The target was large ribosomal subunit protein uL24.

Target sequence: MVSHKPSKQRLLLYNLPKHQRHKLLTAKLSKELQQQYGIKRLAIRKGDTVKVMRGDKDVLNFEGKVVEVNRKTGRIAIEGLTRKKADGTPVYRWIHASKVIITKLDLSDAKRKEIIERKRKAREEYLKKKEQTTEAK

Starting binder sequence: SHHEYIRRRIREIEAELRMLRDDYEGVGRIVKDLEDRGDFEDMAVHRMFMRFQMRYMMMLERELAMLRAAQ

Here is the predicted structure of the unmutated complex.
Amino acid sequence: MVSHKPSKQRLLLYNLPKHQRHKLLTAKLSKELQQQYGIKRLAIRKGDTVKVMRGDKDVLNFEGKVVEVNRKTGRIAIEGLTRKKADGTPVYRWIHASKVIITKLDLSDAKRKEIIERKRKAREEYLKKKEQTTEAK
Amino acid sequence: SHHEYIRRRIREIEAELRMLRDDYEGVGRIVKDLEDRGDFEDMAVHRMFMRFQMRYMMMLERELAMLRAAQ
């Protein structure tokens, strides 16, 4: 039977819940930040500083402040990283979060510090459980 | 003109597909990282997004095939 009646799961896959979309902006932290905060990845926000680690040679290693984010596509725009349209108008070169690392966090929002600490504790507990299980074997 | 539109649209879709395939691989690396760290909630979100990316790429590939046949 050709079933083209999408399941509720399939409909969810077409329409990611809005409150979870920010997670698509997840990027790796620099090694320095990973050591400082005890977590590996965090969702990018406007105001963070990022460095491009993958991509075309003209954008590779570009470092700058995030000025815009697109939660639907998981892409960010970095200050000063633009291209010209056919008419010469500059537009941002949108970069996917998976291609950058965060080198400086914008911590002006105190709730972000709480989020970072919560993630650090959860990761620490997960690693302790994993380590204890390995030792019991 | 008609064939200029077709050629332009083909180039646009080809560029979009190259970008989307590379993005898809990047999200796949994130999924593996989250799995290894036990962040299963965020992992599930990214897997849902990968399914959306794949369906969008398939839609573009169908349009590309139709445009190439009309060229």
């Amino acid at each position: 039977m050709v079933s083209h009646k999408p399941s509720k799961q399939r409909l969810l896959l077409y329409n990611l819940p809005k409150h979870q979309r920010h997670k698509l902006l997840t990027a790796k932290l620099s090694k320095e930040l990973q050591q400082q905060y005890g977590i590996k990845r965090l969702a990018i926000r406007k105001g963070d500083t990022v460095k491009v680690m993958r991509g075309d040679k003209d954008v590779l290693n570009f470092e700058g402040k995030v000025v815009e984010v697109n939660r639907k596509t998981g892409r960010i725009a970095i200050e000063g990283l633009t291209r010209k349209k056919a008419d010469g108008t500059p537009v941002y070169r949108w970069i996917h979060a998976s291609k950058v690392i965060i080198t400086k966090l914008d911590l002006s929002d105190a709730k972000r510090k709480e989020i970072i600490e919560r993630k650090r504790k959860a990761r620490e507990e997960y690693l302790k459980k994993k380590e204890q299980t390995t030792e019991a074997k | 003109s008609h064939h200029e539109y077709i050629r332009r649209r083909i180039r646009e879709i080809e560029a979009e597909l190259r970008m989307l395939r590379d993005d898809y691989e990047g999200v796949g690396r994130i999924v593996k990282d989250l799995e290894d760290r036990g962040d299963f909630e965020d992992m599930a979100v990214h897997r849902m997004f990968m399914r959306f990316q794949m369906r969008y790429m398939m839609m573009l590939e169908r349009e590309l095939a139709m445009l190439r046949a009309a060229q």

Every structure and outcome described here was predicted by a model, and none was tested experimentally.

The first candidate changed D to Y at position 33 and ranked worse than the starting binder, which remained the parent sequence. In the binder's first helix, D33 had formed salt bridges with target K40 and R41. Tyrosine removed the charge behind those pairings, a plausible cost, although the model could not place the mutant reliably.

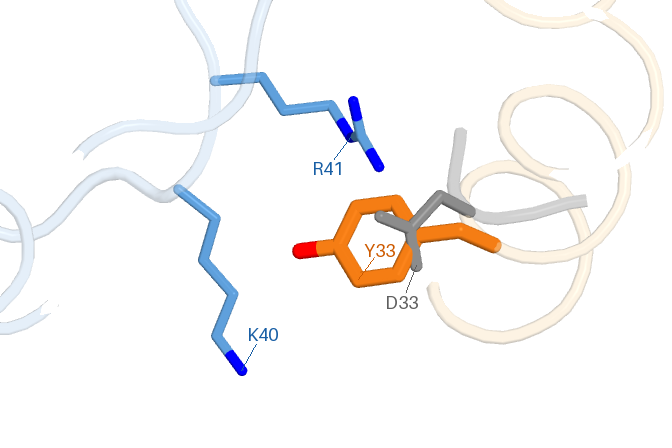
D to Y at position 33 is shown with target K40 and R41, with the old side chain gray, the new one orange and target residues blue. Throughout, dashed lines are the polar contacts of just the one model drawn; the text goes by what most predictions agree on, which may be fewer bonds.

A candidate combining D to E at position 33, H to I at position 46 and R to Q at position 55 was a poorer predicted binder. Glutamate kept the charge facing target K40 and R41 on a longer arm, while isoleucine could not reproduce the hydrogen bond from binder H46 to the backbone of target K23. Binder R55 had made no consistent contact. The new binding geometry was uncertain, and no single mutation could be blamed.

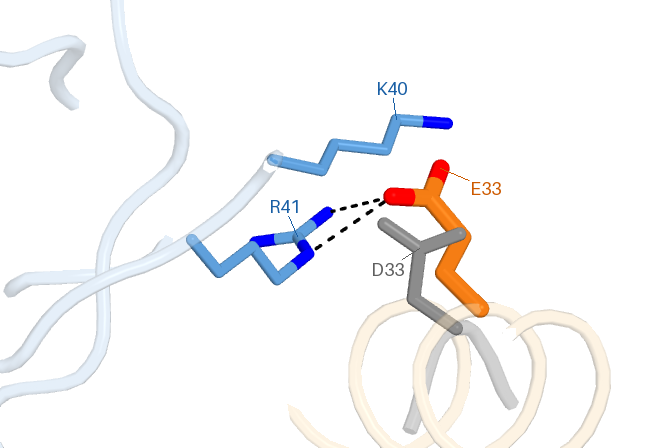
D to E at position 33 is shown with target K40 and R41.

With M to W at position 19 and H to F at position 46, predicted binding was reduced. Binder M19 had rested against target R75, and H46, in the second helix, against target K23. Added bulk or the loss of histidine's hydrogen bond may have mattered, but no dependable structure emerged to tell them apart.

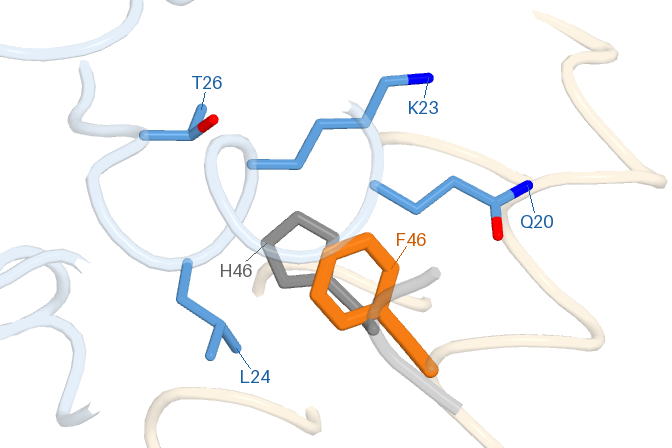
H to F at position 46 is shown with target Q20, K23, L24 and T26.

Mutating D to Q at position 33, F to L at position 49 and R to Y at position 51 gave a candidate that ranked worse. It neutralized the acid facing target K40 and R41 and shrank the side chain that had lain against target L24 and T73. Binder R51 had lacked a regular partner. The new contacts could not be established.

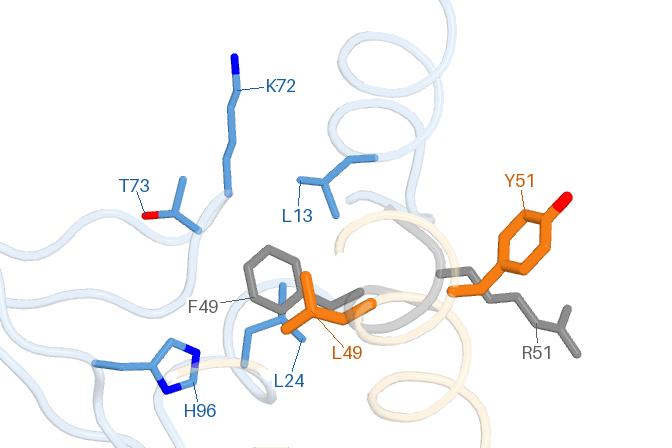
F to L at position 49 and R to Y at position 51 are shown with target L13, L24, K72, T73 and H96.

The candidate with D to T at position 42, H to I at position 46 and M to Q at position 48 was less likely to bind, by the model. Binder D42 had formed salt bridges with target K23 and K119, binder H46 had also held target K23, and binder M48 had touched target L16. Both polar and hydrophobic contacts were therefore at risk, though the predicted complex was too uncertain to show which suffered.

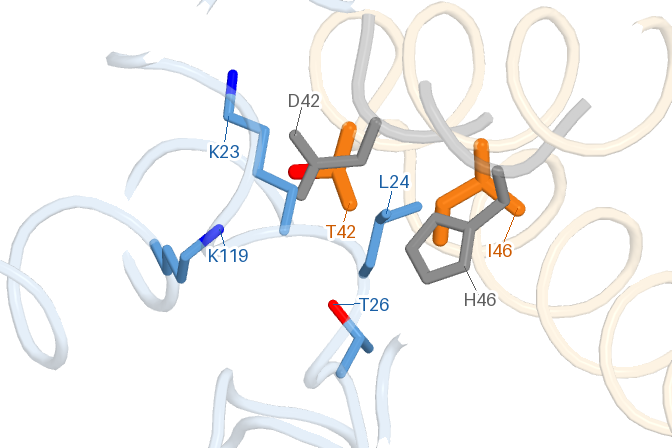
D to T at position 42 and H to I at position 46 are shown with target K23, L24, T26 and K119.

Changing D to Q at position 23, R to G at position 29 and F to Y at position 49 left predicted binding essentially unchanged, and the parent sequence was kept. Binder D23 had paired with target R75 and K99, whereas binder R29 had sat near the like-charged target R54. Lost attraction and relieved repulsion may have offset each other, but without a reliable placement this remained a guess, and the tyrosine's role was unknown.

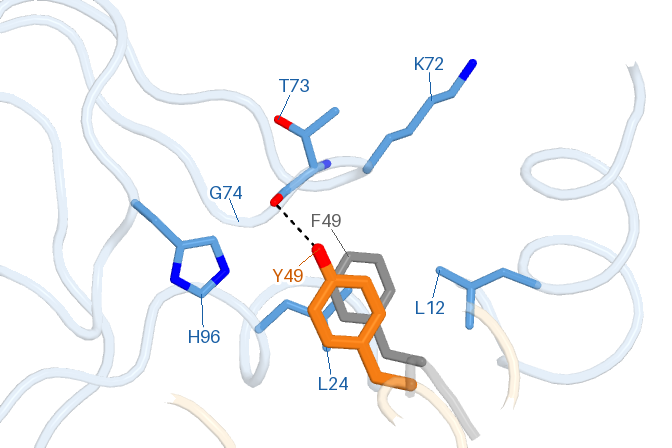
F to Y at position 49 is shown with target L12, L24, K72, T73, G74 and H96.

The mutation of D to W at position 39 was expected to give a weaker binder. From the loop between the binder's helices, D39 had made a salt bridge with target K119. Losing it was a likely cause, although the position of the tryptophan was unresolved.

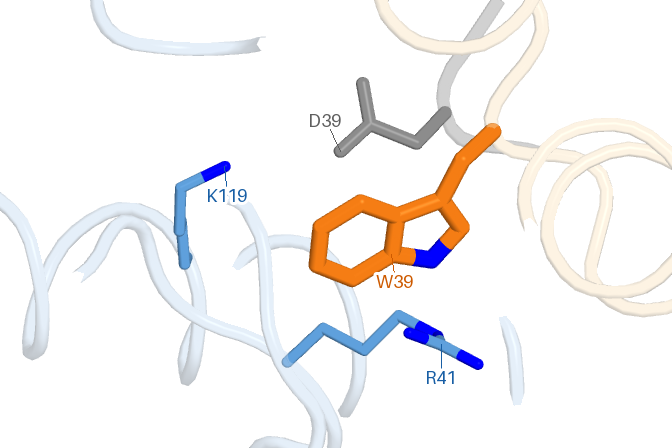
D to W at position 39 is shown with target R41 and K119.

A candidate carrying R to W at position 37 and F to M at position 52 ranked far better and became the parent sequence. Binder R37 had put a positive charge close to target K40 and R123. Tryptophan instead lay against target I39, K40 and R123, and its backbone hydrogen-bonded to that arginine. Binder position 52 exchanged target Y14 for L13, N15 and L16.

The binder also shifted, giving up contacts that included its D23 salt bridge with target K99. Relief of charge repulsion was a reasonable explanation for the large gain, but neither mutation was tested alone.

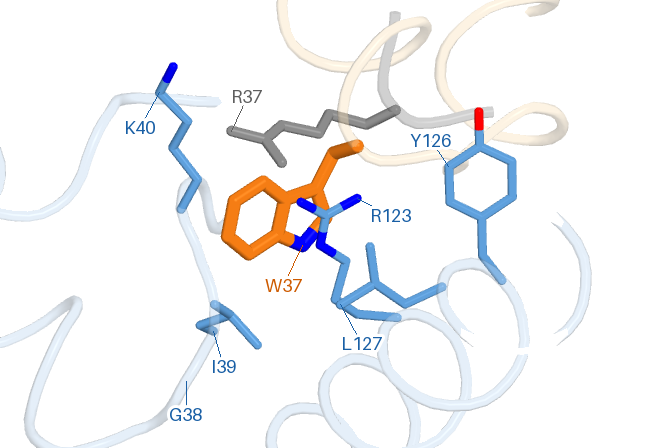
R to W at position 37 is shown with target G38, I39, K40, R123, Y126 and L127.

Predicted binding was slightly reduced by D to Y at position 22, G to H at position 26 and W to Y at position 37. Binder position 22 lost a salt bridge with target K99, while binder H26 settled against target S98. Binder Y37 kept the tryptophan's neighbors without its backbone hydrogen bond. As the binder moved, its D23 also lost target R75 and H96, so the losses may have narrowly outweighed new contacts near target P6 and R10.

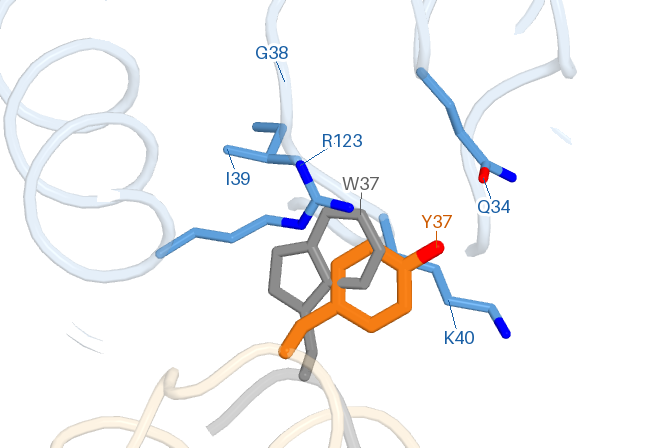
W to Y at position 37 is shown with target Q34, G38, I39, K40 and R123.

The candidate with A to Y at position 15, V to Y at position 45 and Y to L at position 56 ranked about level with the parent sequence and was not kept. Binder V45 had touched target Q20 and K23. Tyrosine additionally reached target L16, P17, R21 and L24 and hydrogen-bonded to the target backbone, while binder Y15 and L56 found no lasting partners. The binder shifted and its E41 lost a salt bridge with target K23, so the richer local contact came with losses elsewhere.

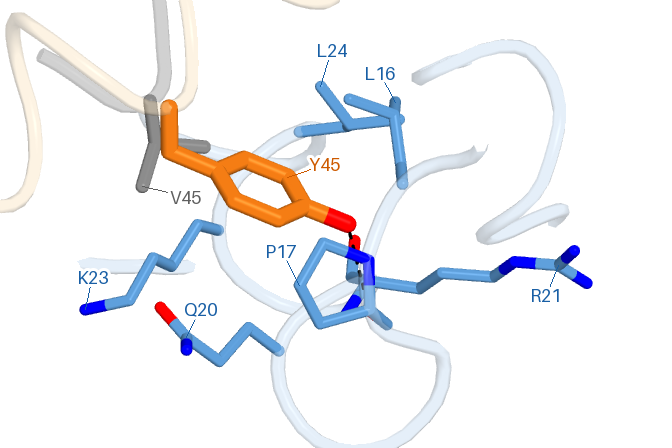
V to Y at position 45 is shown with target L16, P17, Q20, R21, K23 and L24.

On its own, D to Q at position 42 made a poorer predicted binder. Glutamine hydrogen-bonded to the backbone of target K23 and touched target T26, but the salt bridges with target K23 and K119 disappeared, as did the hydrogen bond from binder H46. This suggested that a neutral polar group could not replace an acid between these lysines.

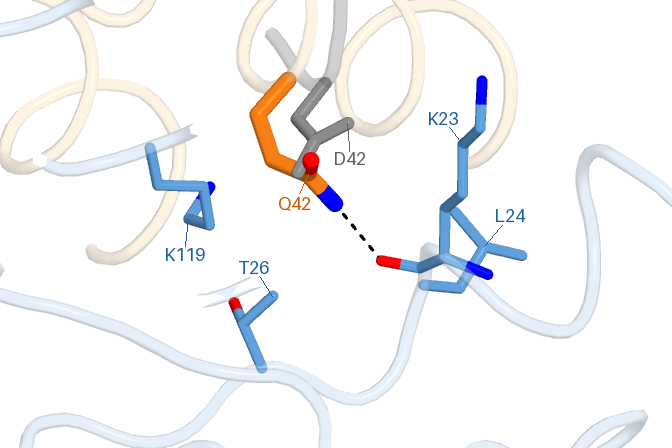
D to Q at position 42 is shown with target K23, L24, T26 and K119.

On its own, F to R at position 49 improved predicted binding, and this candidate became the parent sequence. Arginine retained phenylalanine's contact with target L24 and added a hydrogen bond to its backbone. Binder I30 and H46 gained contacts with target T26, although losses included the salt bridge from binder D33 to target K40. A long side chain with a hydrogen-donating tip appeared to suit this spot, even on so basic a target.

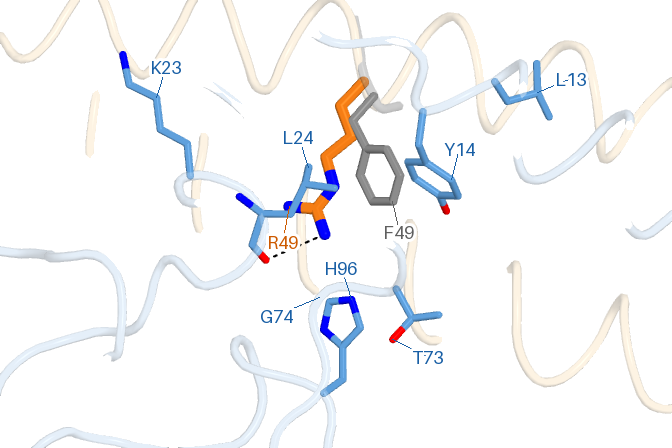
F to R at position 49 is shown with target L13, Y14, K23, L24, T73, G74 and H96.

Together, M to I at position 19, W to D at position 37 and Q to I at position 53 ranked slightly better, and all were carried forward. Binder D37 stayed against target K40 and R123 and formed a salt bridge with the latter. Binder I19 only grazed target R75, and position 53 remained without a steady contact. Binder R49 lost its hydrogen bond to target L24 but still touched that residue. The small gain was consistent with position 37 favoring the absence of positive charge over an aromatic ring as such, though the aspartate's effect was not isolated.

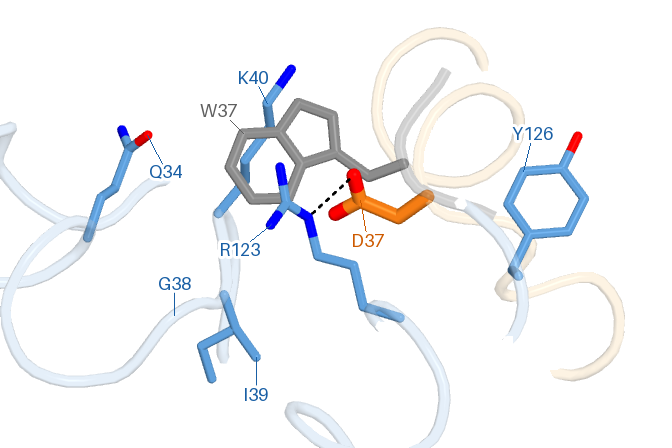
W to D at position 37 is shown with target Q34, G38, I39, K40, R123 and Y126.

After E to Y at position 35, predicted binding was about unchanged, and the parent sequence stayed. Both side chains merely brushed target Y126. A few contacts changed elsewhere, but this position seemed too peripheral to matter much.

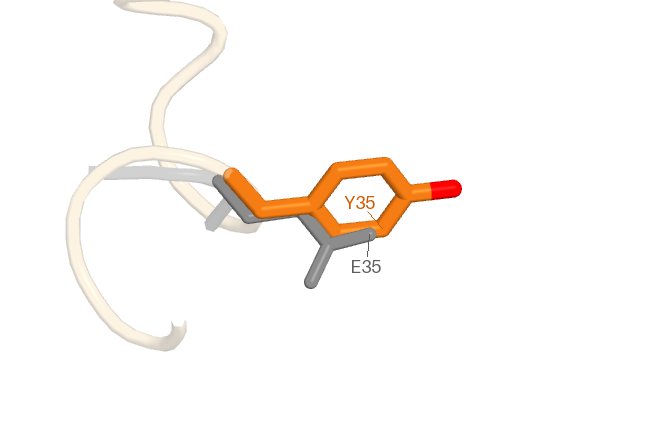
E to Y at position 35 is shown with no target residue near enough to be drawn.

The candidate with D to T at position 42, R to V at position 49 and Y to M at position 56 was expected to be a far weaker binder. Threonine still touched target K23 but lacked the salt bridges with target K23 and K119, and valine scarcely reached target L24. Binder position 56 moved from target Q9, R10 and L13 to P6, K8 and Q9. The earlier single mutation at position 42 implicated the lost acid, but the other mutations could have deepened the drop.

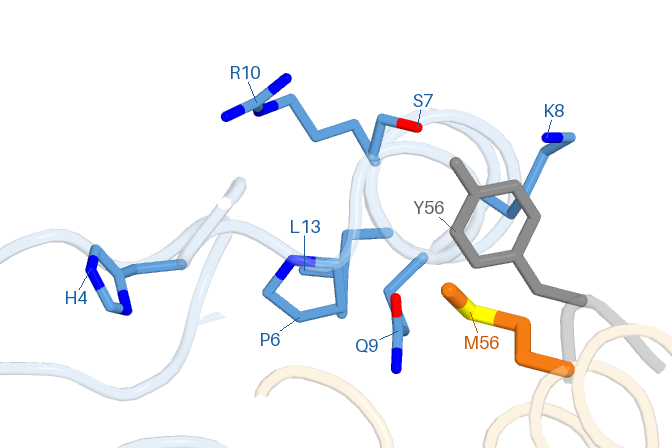
Y to M at position 56 is shown with target H4, P6, S7, K8, Q9, R10 and L13.

Mutating G to Y at position 38 produced a candidate that ranked worse. The binder's loop glycine had hardly met target Y126, whereas tyrosine lay against target R123, Y126 and L127. These added contacts did not explain the result. The loop may have needed glycine's backbone freedom, and binder R29 also lost a hydrogen bond to the backbone of target S98.

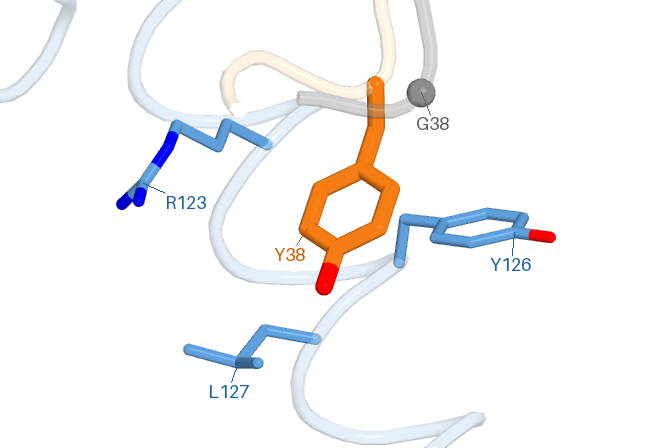
G to Y at position 38 is shown with target R123, Y126 and L127.

With D to Q at position 33 and F to I at position 40, the candidate was far less likely to bind, by the model. Glutamine remained beside target K28 and R41 and hydrogen-bonded to the arginine, but the aspartate's salt bridges with them were gone. Isoleucine lost the contact that binder F40 had made with target Y126. Either loss could have contributed, since the mutations were not separated.

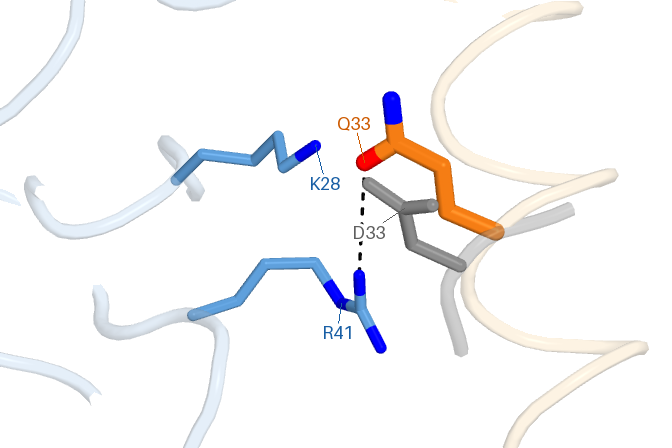
D to Q at position 33 is shown with target K28 and R41.

The mutation of R to D at position 29 reduced predicted binding. Despite their like charges, binder R29 had rested against target R54, and it had hydrogen-bonded to the backbone of target S98. The shorter aspartate did neither and only skimmed target R41, while binder I30 lost target T26. Glycine had been tolerated here alongside other mutations, so the cost may have come partly from adding an acid near the binder's own D33.

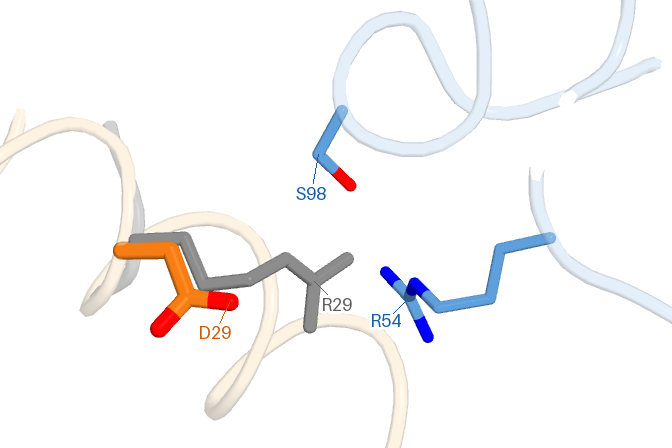
R to D at position 29 is shown with target R54 and S98.

The best design overall was the parent sequence carrying M to I at position 19, R to D at position 37, F to R at position 49, F to M at position 52 and Q to I at position 53. It ranked far better than the start, and its interface was predicted with confidence.

Final binder sequence: SHHEYIRRRIREIEAELRILRDDYEGVGRIVKDLEDDGDFEDMAVHRMRMRMIMRYMMMLERELAMLRAAQ

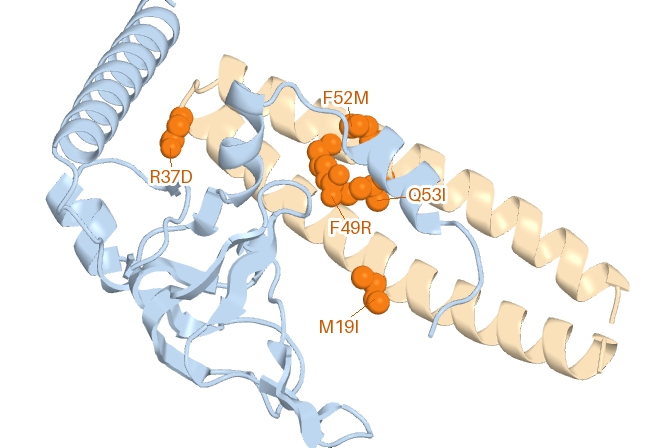
The whole final complex is shown with the target pale blue, the binder pale orange and the side chains that differ from the start as orange spheres.

The predictions favored a binder that met this target's lysines and arginines with well-placed acids. Single mutations supported binder D39, facing target K119, and binder D42, facing target K23 and K119. Every candidate that replaced binder D33, beside target K28 and R41, also ranked worse, including one with glutamate. Near target K40 and R123, the better designs had aspartate or tryptophan at position 37 instead of arginine. Binder E16, D22, D23 and E41 completed the pattern, pairing with target R10, K99, R75 and K23, respectively.

Around these charges, the favored design set binder I30 against target T26, R41 and S98, binder F40 against target Y126, and binder V45 and the hydrogen-bonding H46 against target K23. Binder M52 and Y56 supplied largely nonpolar surface around target L13. Arginine was favored where its length reached a partner, at binder position 49 by target L24 and position 29 by target S98. The predictions argued against neutralizing the central acids, making position 46 hydrophobic, putting bulky aromatics in the loop at positions 38 and 39, or reversing a charge merely because a like charge lay nearby.